# Editing a minibinder against a bacterial DUF59 domain-containing protein

Target, a bacterial DUF59 domain-containing protein: MSEEKKSDAQEITVETVREALRAVMDPELHLDVITLGLIESIDLEAEPVDVKMLLTTPFCPYGPWLVQQVKDVAEHACGRAVKVEVLPKQWSPEMMEDPSLLGFF

Starting minibinder: GVARDAWRIFVRLFQEDGYSALEILRLSPRERRRIMEKYGFSEREVRDGLEYIREEADFYRRHGGSFLALIRWQVERARRAR

Predicted structure:
């Protein structure tokens, strides 16, 4: 029998929650929050689960909606209550997976 | 810098009080004094942060409501300031 088989398809990790969050699209930039580098951290050891995120600009007309989408999707992905904190940190394109998607670099 | 003041003010008012960016730009003098007392912002921080947010709103409006144009302009300003 395989001694190294990993069979728990229901295991919740930071990575599984991050992958679920790719469903959350920025309505103005048309890229997901993971591609944009907006999800700073996910702490599954916290109760409620703690998600820290950024917004791309302090003039963000869809900020409340985007934060709610992150909360809802993360909750569905991990099956636990989630609290989302927006950080007072300036976003930059270097935080993206590929800055060229918005014409940087 | 003024950009950091803008992020600090926006995030606090957005997250704690539910203000949109447009509502933040329309704060009365009384409301500005209240947030200074409630959150410990100095008069300079509020003035400079709101001016930054206003500059972004003005740019956005002048460029047909293009969020991508705004973000590119914001990044270019940040790079010049370094």
């Amino acid at each position: 029998m395989s001694e190294e088989k990993k069979s728990d398809a229901q295991e919740i990790t930071v990575e599984t929650v991050r992958e679920a969050l790719r469903a959350v699209m920025d309505p103005e930039l048309h890229l997901d929050v993971i591609t944009l580098g907006l999800i700073e951290s996910i702490d599954l050891e916290a109760e409620p689960v703690d998600v820290k995120m950024l917004l791309t600009t302090p003039f963000c007309p869809y900020g409340p909606w985007l934060v709610q989408q992150v909360k809802d999707v993360a909750e569905h992905a991990c099956g636990r209550a989630v609290k989302v904190e927006v950080l007072p940190k300036q976003w930059s394109p270097e935080m993206m997976e590929d800055p060229s998607l918005l014409g940087f670099f | 810098g003024v950009a950091r003041d803008a992020w600090r003010i926006f995030v606090r008012l957005f997250q704690e009080d539910g203000y949109s960016a447009l509502e933040i730009l329309r704060l009365s003098p009384r409301e500005r004094r209240r947030i200074m007392e409630k959150y410990g912002f100095s008069e300079r921080e509020v003035r400079d942060g709101l001016e930054y947010i206003r500059e972004e709103a003005d740019f956005y409006r002048r460029h047909g409501g293009s969020f991508l144009a705004l973000i590119r302009w914001q990044v270019e300003r940040a790079r010049r300031a370094r």

All structures, and every verdict on whether an edit strengthened, weakened or preserved binding, were computed rather than measured.

## Q74N

This variant was inferior by the score and was set aside. Gln74, on the binder's fifth helix, had hydrogen-bonded to the target's Thr56 backbone and to Thr57, against which it also rested. Asparagine kept only the bond to Thr57, probably because its amide sits one carbon closer to the helix.

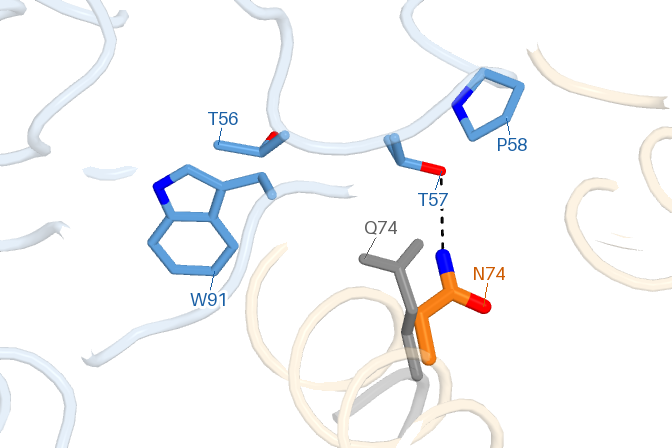
Q74N near target Thr56 and Thr57, with the old side chain gray, the new one orange and target residues blue. Here and below, any dashes link polar atoms that lie close in one sampled model; some don't hold up in repeat predictions, and the text doesn't count them.

## A57R

A57R was predicted to be helpful, and the variant became the parent sequence. Both residues touched the target's Phe59 from the binder's fourth helix, but arginine's long side chain may cover an aromatic ring more fully than a methyl group can. Binder Glu56 also gained contact with Phe59, and binder Ile71 with target Phe104.

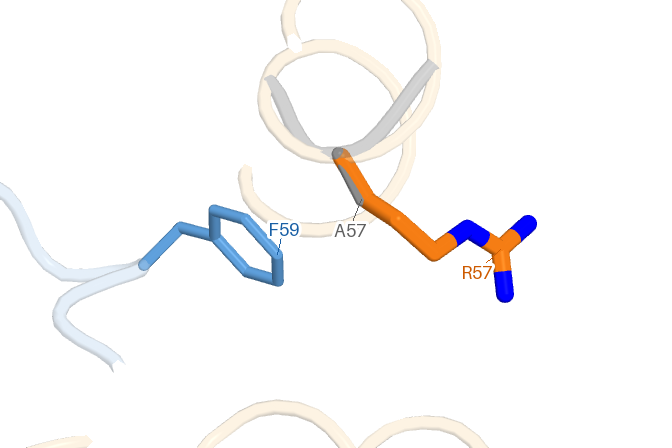
A57R beside target Phe59.

## F10M + F67E + L68W + L70M

This combination was far inferior by the score and was discarded. The binder could not be placed reliably on the target, so the new contacts were unknown. In the parent sequence, Phe10 had met target Leu55 and Pro58, Phe67 had covered a patch including Glu28 and Leu29, and Leu68 had touched Leu29 and Leu102, while Leu70 only grazed the target. Repulsion between the new Glu67 and target Glu28 was one possible cause.

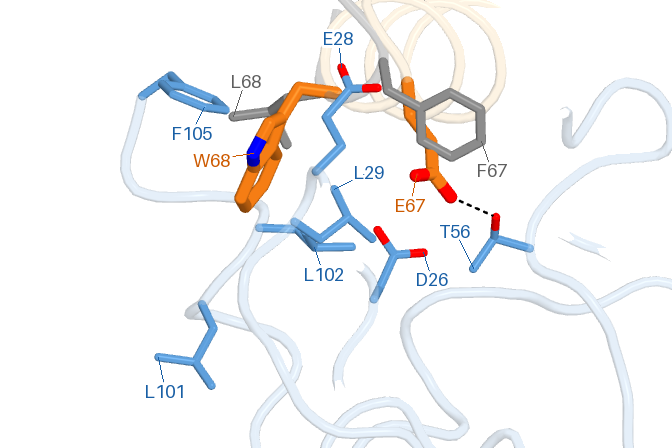
F67E and L68W near target Glu28, Leu29 and Leu102.

## A6K + F10L + E56D + F67L

These edits were predicted to be very harmful together and were dropped. On the first helix, Lys6 loosened alanine's contact with target Pro58, and Leu10 no longer reached target Leu55. Asp56 lost glutamate's hydrogen bond to target Thr57. Leu67 picked up target Cys60 but gave up Leu29, Pro61 and Tyr62. Shrinking two aromatic side chains may have left gaps, though no edit could be blamed individually.

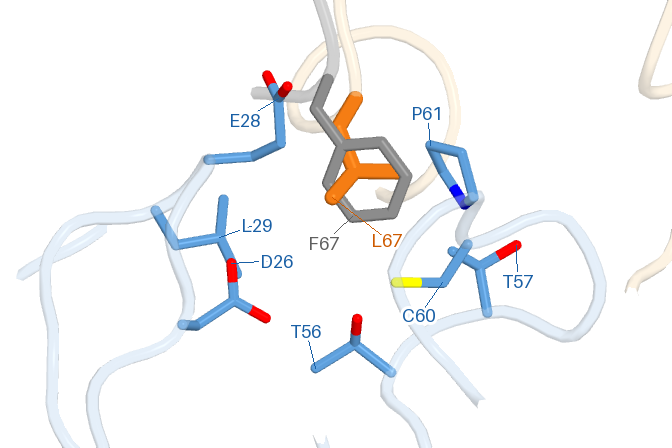
F67L with target Glu28, Leu29, Thr57, Cys60 and Pro61.

## Q15N + L22E

By the score, this pair was far inferior, so the parent sequence stayed. Asn15 preserved glutamine's hydrogen bond to the backbone of target Val86, in a strand, but lost contact with Glu85. On the second helix, Glu22 still touched target Phe59, as leucine had. Placing a carboxylate against that hydrophobic ring may have cost it favorable contact with water.

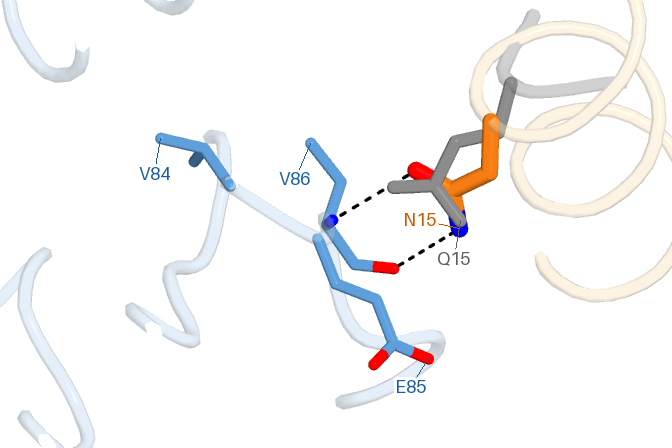
Q15N beside target Val84, Glu85 and Val86.

## W7F + I71L

The prediction for this pair was harmful, and it was not kept. Phe7 retained most of tryptophan's contacts, with target Thr56 to Pro58, Lys89 and Gln90, but missed Leu55. Leu71, branching farther from the backbone than isoleucine, traded target Thr57 and Phe104 for Leu29. Either change in fit could have mattered.

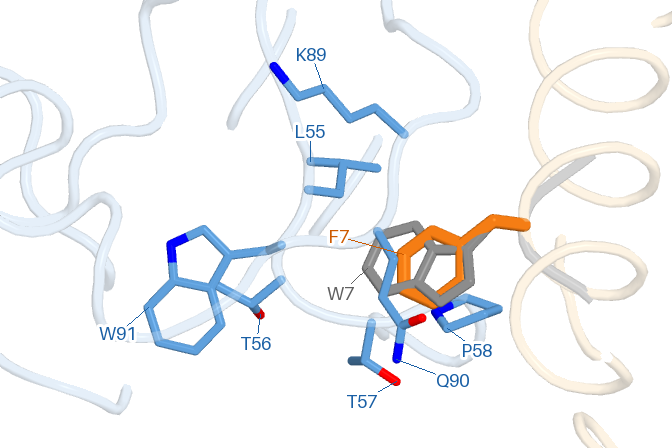
W7F among target Leu55 to Pro58 and Lys89 to Trp91.

## W7N + Q15N + E56D + I71L

This variant proved far inferior by the score and was rejected. Small, polar Asn7 touched target Pro88 and hydrogen-bonded to Gln90, abandoning the Leu55 to Pro58 stretch that tryptophan had covered. Asn15 kept only its backbone bond to target Val86, Asp56 lost the bond to target Thr57, and Leu71 repeated its earlier trade. Binder Ala6, Tyr52 and Ile53 all lost contact with target Pro58, suggesting a looser grip on that loop.

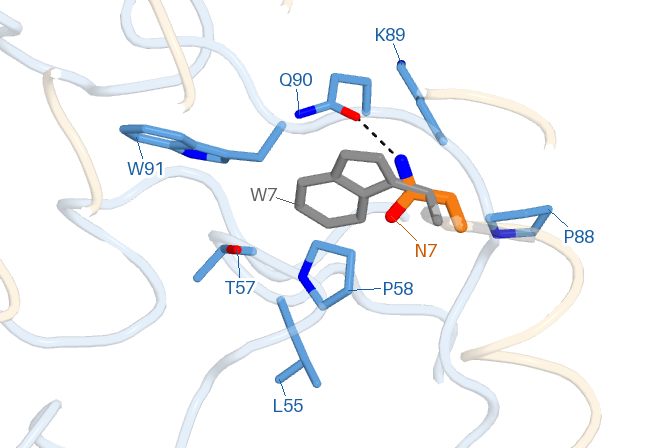
W7N near target Pro58, Pro88 and Gln90.

## W7N + Q15N + F67M + I71L

Taken together, these edits were predicted to be harmless, but they brought no gain and were not adopted. Asn7 touched only target Pro58 and Pro88, Asn15 held its bond to Val86, and Leu71 exchanged Phe104 for Leu29. Flexible Met67 kept phenylalanine's contacts and added a backbone hydrogen bond with target Glu28, to which binder Tyr60 also bonded.

This variant differed from the previous one only in having Met67 and retaining Glu56. One or both therefore made the difference, perhaps helped by the new bonds to Glu28.

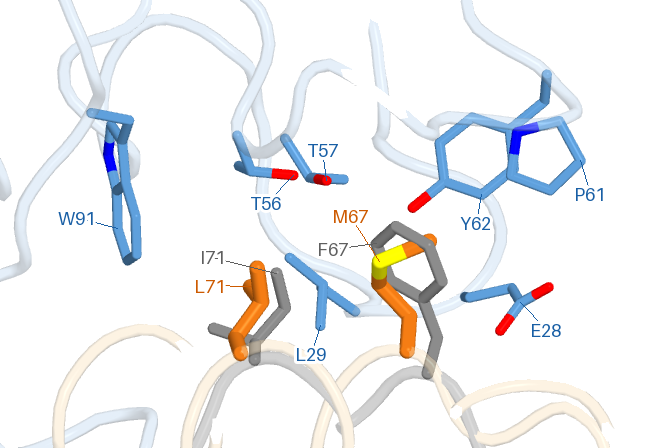
F67M and I71L with target Glu28, Leu29, Thr56, Thr57 and Trp91.

## V11A + Q15N

Superior by the score, this variant became the new parent sequence. Ala11 kept valine's contacts with target Val86 and Pro88 while losing Leu87. Asn15 now matched glutamine, touching target Glu85 and Val86 and bonding to the Val86 backbone. Two shorter side chains may have let the first helix sit more comfortably against the strand, although the contacts showed no obvious gain. The result also made L22E the likelier culprit in the earlier Q15N + L22E variant.

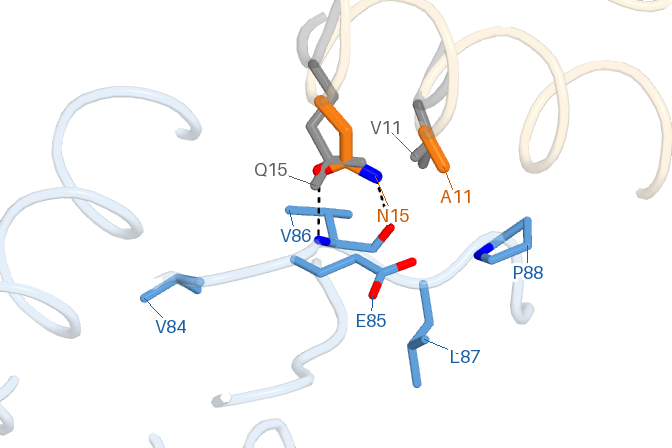
V11A and Q15N along target Val84 to Pro88.

## Y52F + R79H

These edits were predicted to be harmful and were left behind. Phe52 touched target Pro58 just as tyrosine had. His79, shorter than arginine and usually uncharged, lost the salt bridge to target Glu94 and formed no lasting contact in its place. That loss seemed the likelier cause, though the edits were not separated.

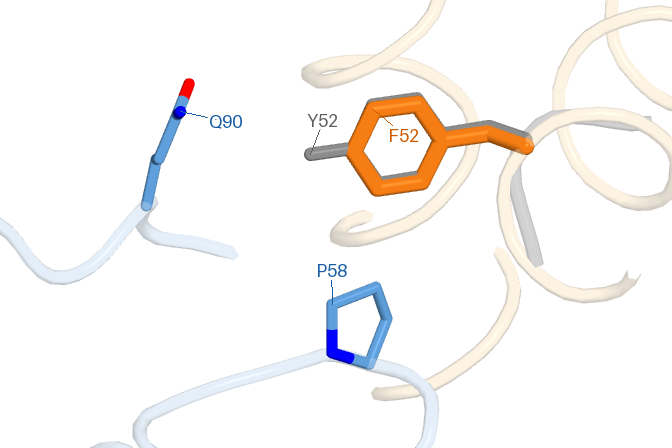
Y52F with target Pro58 and Gln90.

## W7F + A21S + I35V + F67K

The score rated this variant superior, and all four edits passed into the parent sequence. Lys67 gave up phenylalanine's contacts with target Pro61 and Tyr62, but formed a salt bridge with Glu28 and hydrogen bonds to Thr56 and Thr57. Ser21 stayed against target Phe59, like alanine, and added hydrogen bonds to the backbone of Pro58 and Cys60.

Phe7 lost target Leu55, Pro88 and Trp91 but kept tryptophan's other contacts. Position 35, on the third helix, had no persistent target contact before or after. The new polar bonds plausibly explained the gain, though no edit could claim it alone.

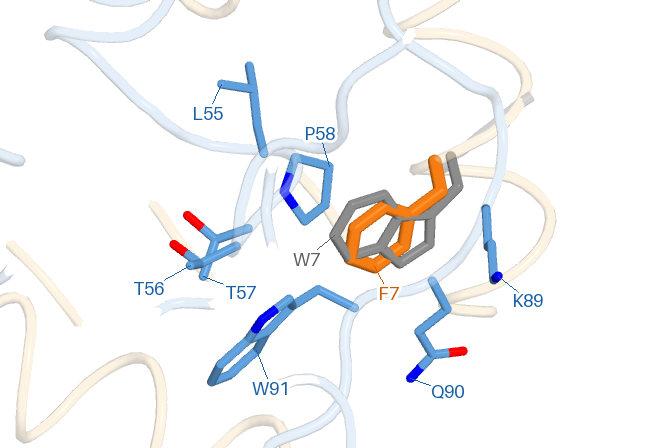
W7F with target Thr56, Thr57, Pro58, Lys89 and Gln90.

## N15A

On its own, N15A was predicted to be very harmful, so Asn15 stayed. Alanine only brushed target Val86, losing both the hydrogen bond to its backbone and the contact with Glu85. Binder Phe10 also lost touch with Val86. The amide apparently helped anchor the first helix to the strand.

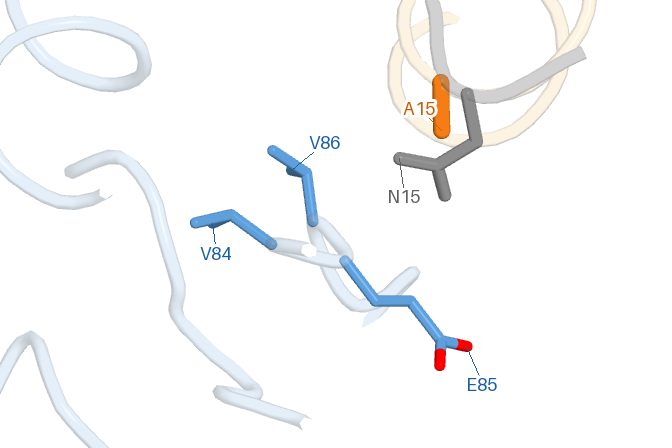
N15A opposite target Glu85 and Val86.

## N15D

This variant was inferior by the score, though less severely than the alanine variant, and was also discarded. Aspartate kept the hydrogen bond to the target's Val86 backbone but brought a negative charge close to target Glu85. Keeping the bond probably limited the damage, while charge repulsion could explain why neutral asparagine fared better.

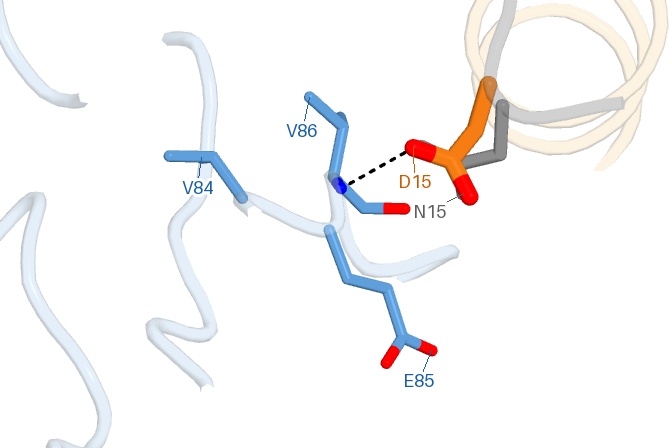
N15D beside target Glu85 and Val86.

## R4L + R57E

The pair was predicted to be harmless, leaving the parent sequence unchanged. Arg4 had only skimmed target Gln90, and Leu4 made similarly faint contact around Pro88 to Gln90. Glu57 lay against target Phe59 as arginine had. Tolerance of this charge reversal suggested that the earlier benefit of A57R came more from side-chain length than from positive charge.

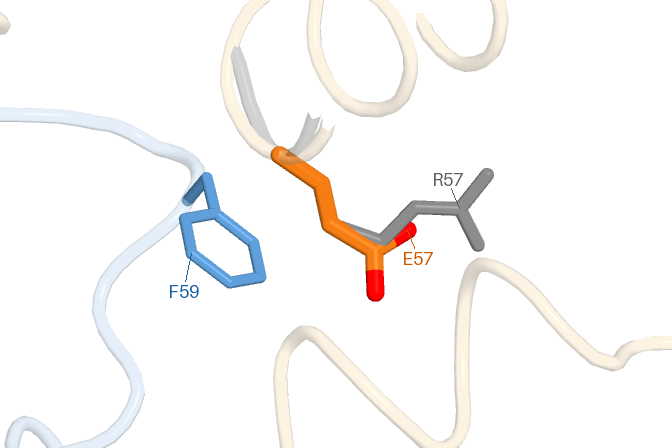
R57E beside target Phe59.

## F10Y + A11I

This variant came out far inferior by the score and was dropped. Tyr10 kept phenylalanine's contact with target Leu55 but lost Val86. Ile11 added target Leu87 to alanine's contacts, yet binder Phe7, Arg8 and Asn15 lost contact with target Lys89, Pro88 and Glu85, respectively. The larger side chain at 11 may have pushed the helix outward, or the tyrosine hydroxyl may have fitted poorly in hydrophobic surroundings.

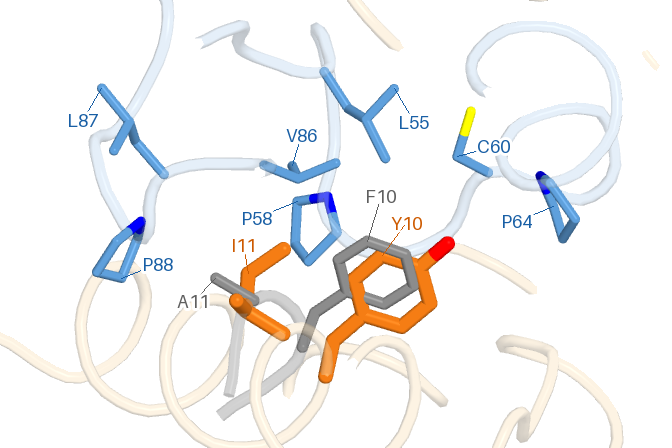
F10Y and A11I with target Leu55, Val86, Leu87 and Pro88.

## E56D

E56D was neither superior nor inferior by the score, and Glu56 was retained. The shorter aspartate still touched target Phe59, but lost the hydrogen bond to its backbone and the contact with Pro58. Those interactions appeared dispensable here. The result did not clear E56D in the earlier combinations, where glutamate had been bonding to target Thr57 instead.

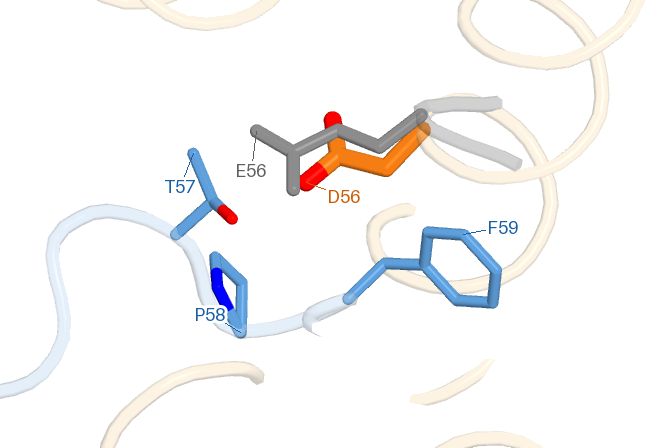
E56D with target Thr57, Pro58 and Phe59.

## The resulting design

The best design carried W7F + V11A + Q15N + A21S + I35V + A57R + F67K. It was far superior to the starting design by the score, and its interface was predicted with confidence.

Final minibinder: GVARDAFRIFARLFNEDGYSSLEILRLSPRERRRVMEKYGFSEREVRDGLEYIREERDFYRRHGGSKLALIRWQVERARRAR

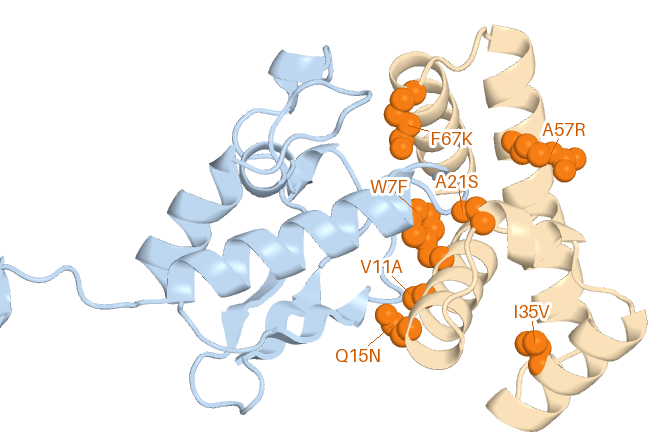
The final complex, with the target pale blue, the binder pale orange and side chains that differ from the start as orange spheres.

## What the predictions favor against this target

The predictions favored enclosing the target's Leu55 to Cys60 loop with hydrophobic contacts and well-placed hydrogen bonds. Binder Phe7, Leu22, Tyr52, Ile53 and a long side chain at 57 lined Pro58 and Phe59, while Ser21 and Gln74 bonded to the loop's backbone. Asparagine at 74 appeared too short, and glutamate at 22 was suspect.

Along the target strand, they favored a neutral amide at binder position 15 for the Val86 backbone, rather than alanine or an acid beside Glu85. Small Ala11 and aromatic Phe10 accompanied it. Every variant that replaced Phe10 fared much worse, although each carried other edits.

Near the target's acidic residues, the favored design placed Lys67 against Glu28 and Arg79 against Glu94. Glutamate or leucine at 67 and histidine at 79 appeared only in inferior combinations, whereas Met67 appeared in a neutral one. Between those charged anchors, binder Leu68, Ile71 and Val75 made hydrophobic contacts across target Leu29, Trp91, Pro93, Leu102 and Phe104. The predictions left the most freedom at binder positions 4 and 56 and in the charge at 57.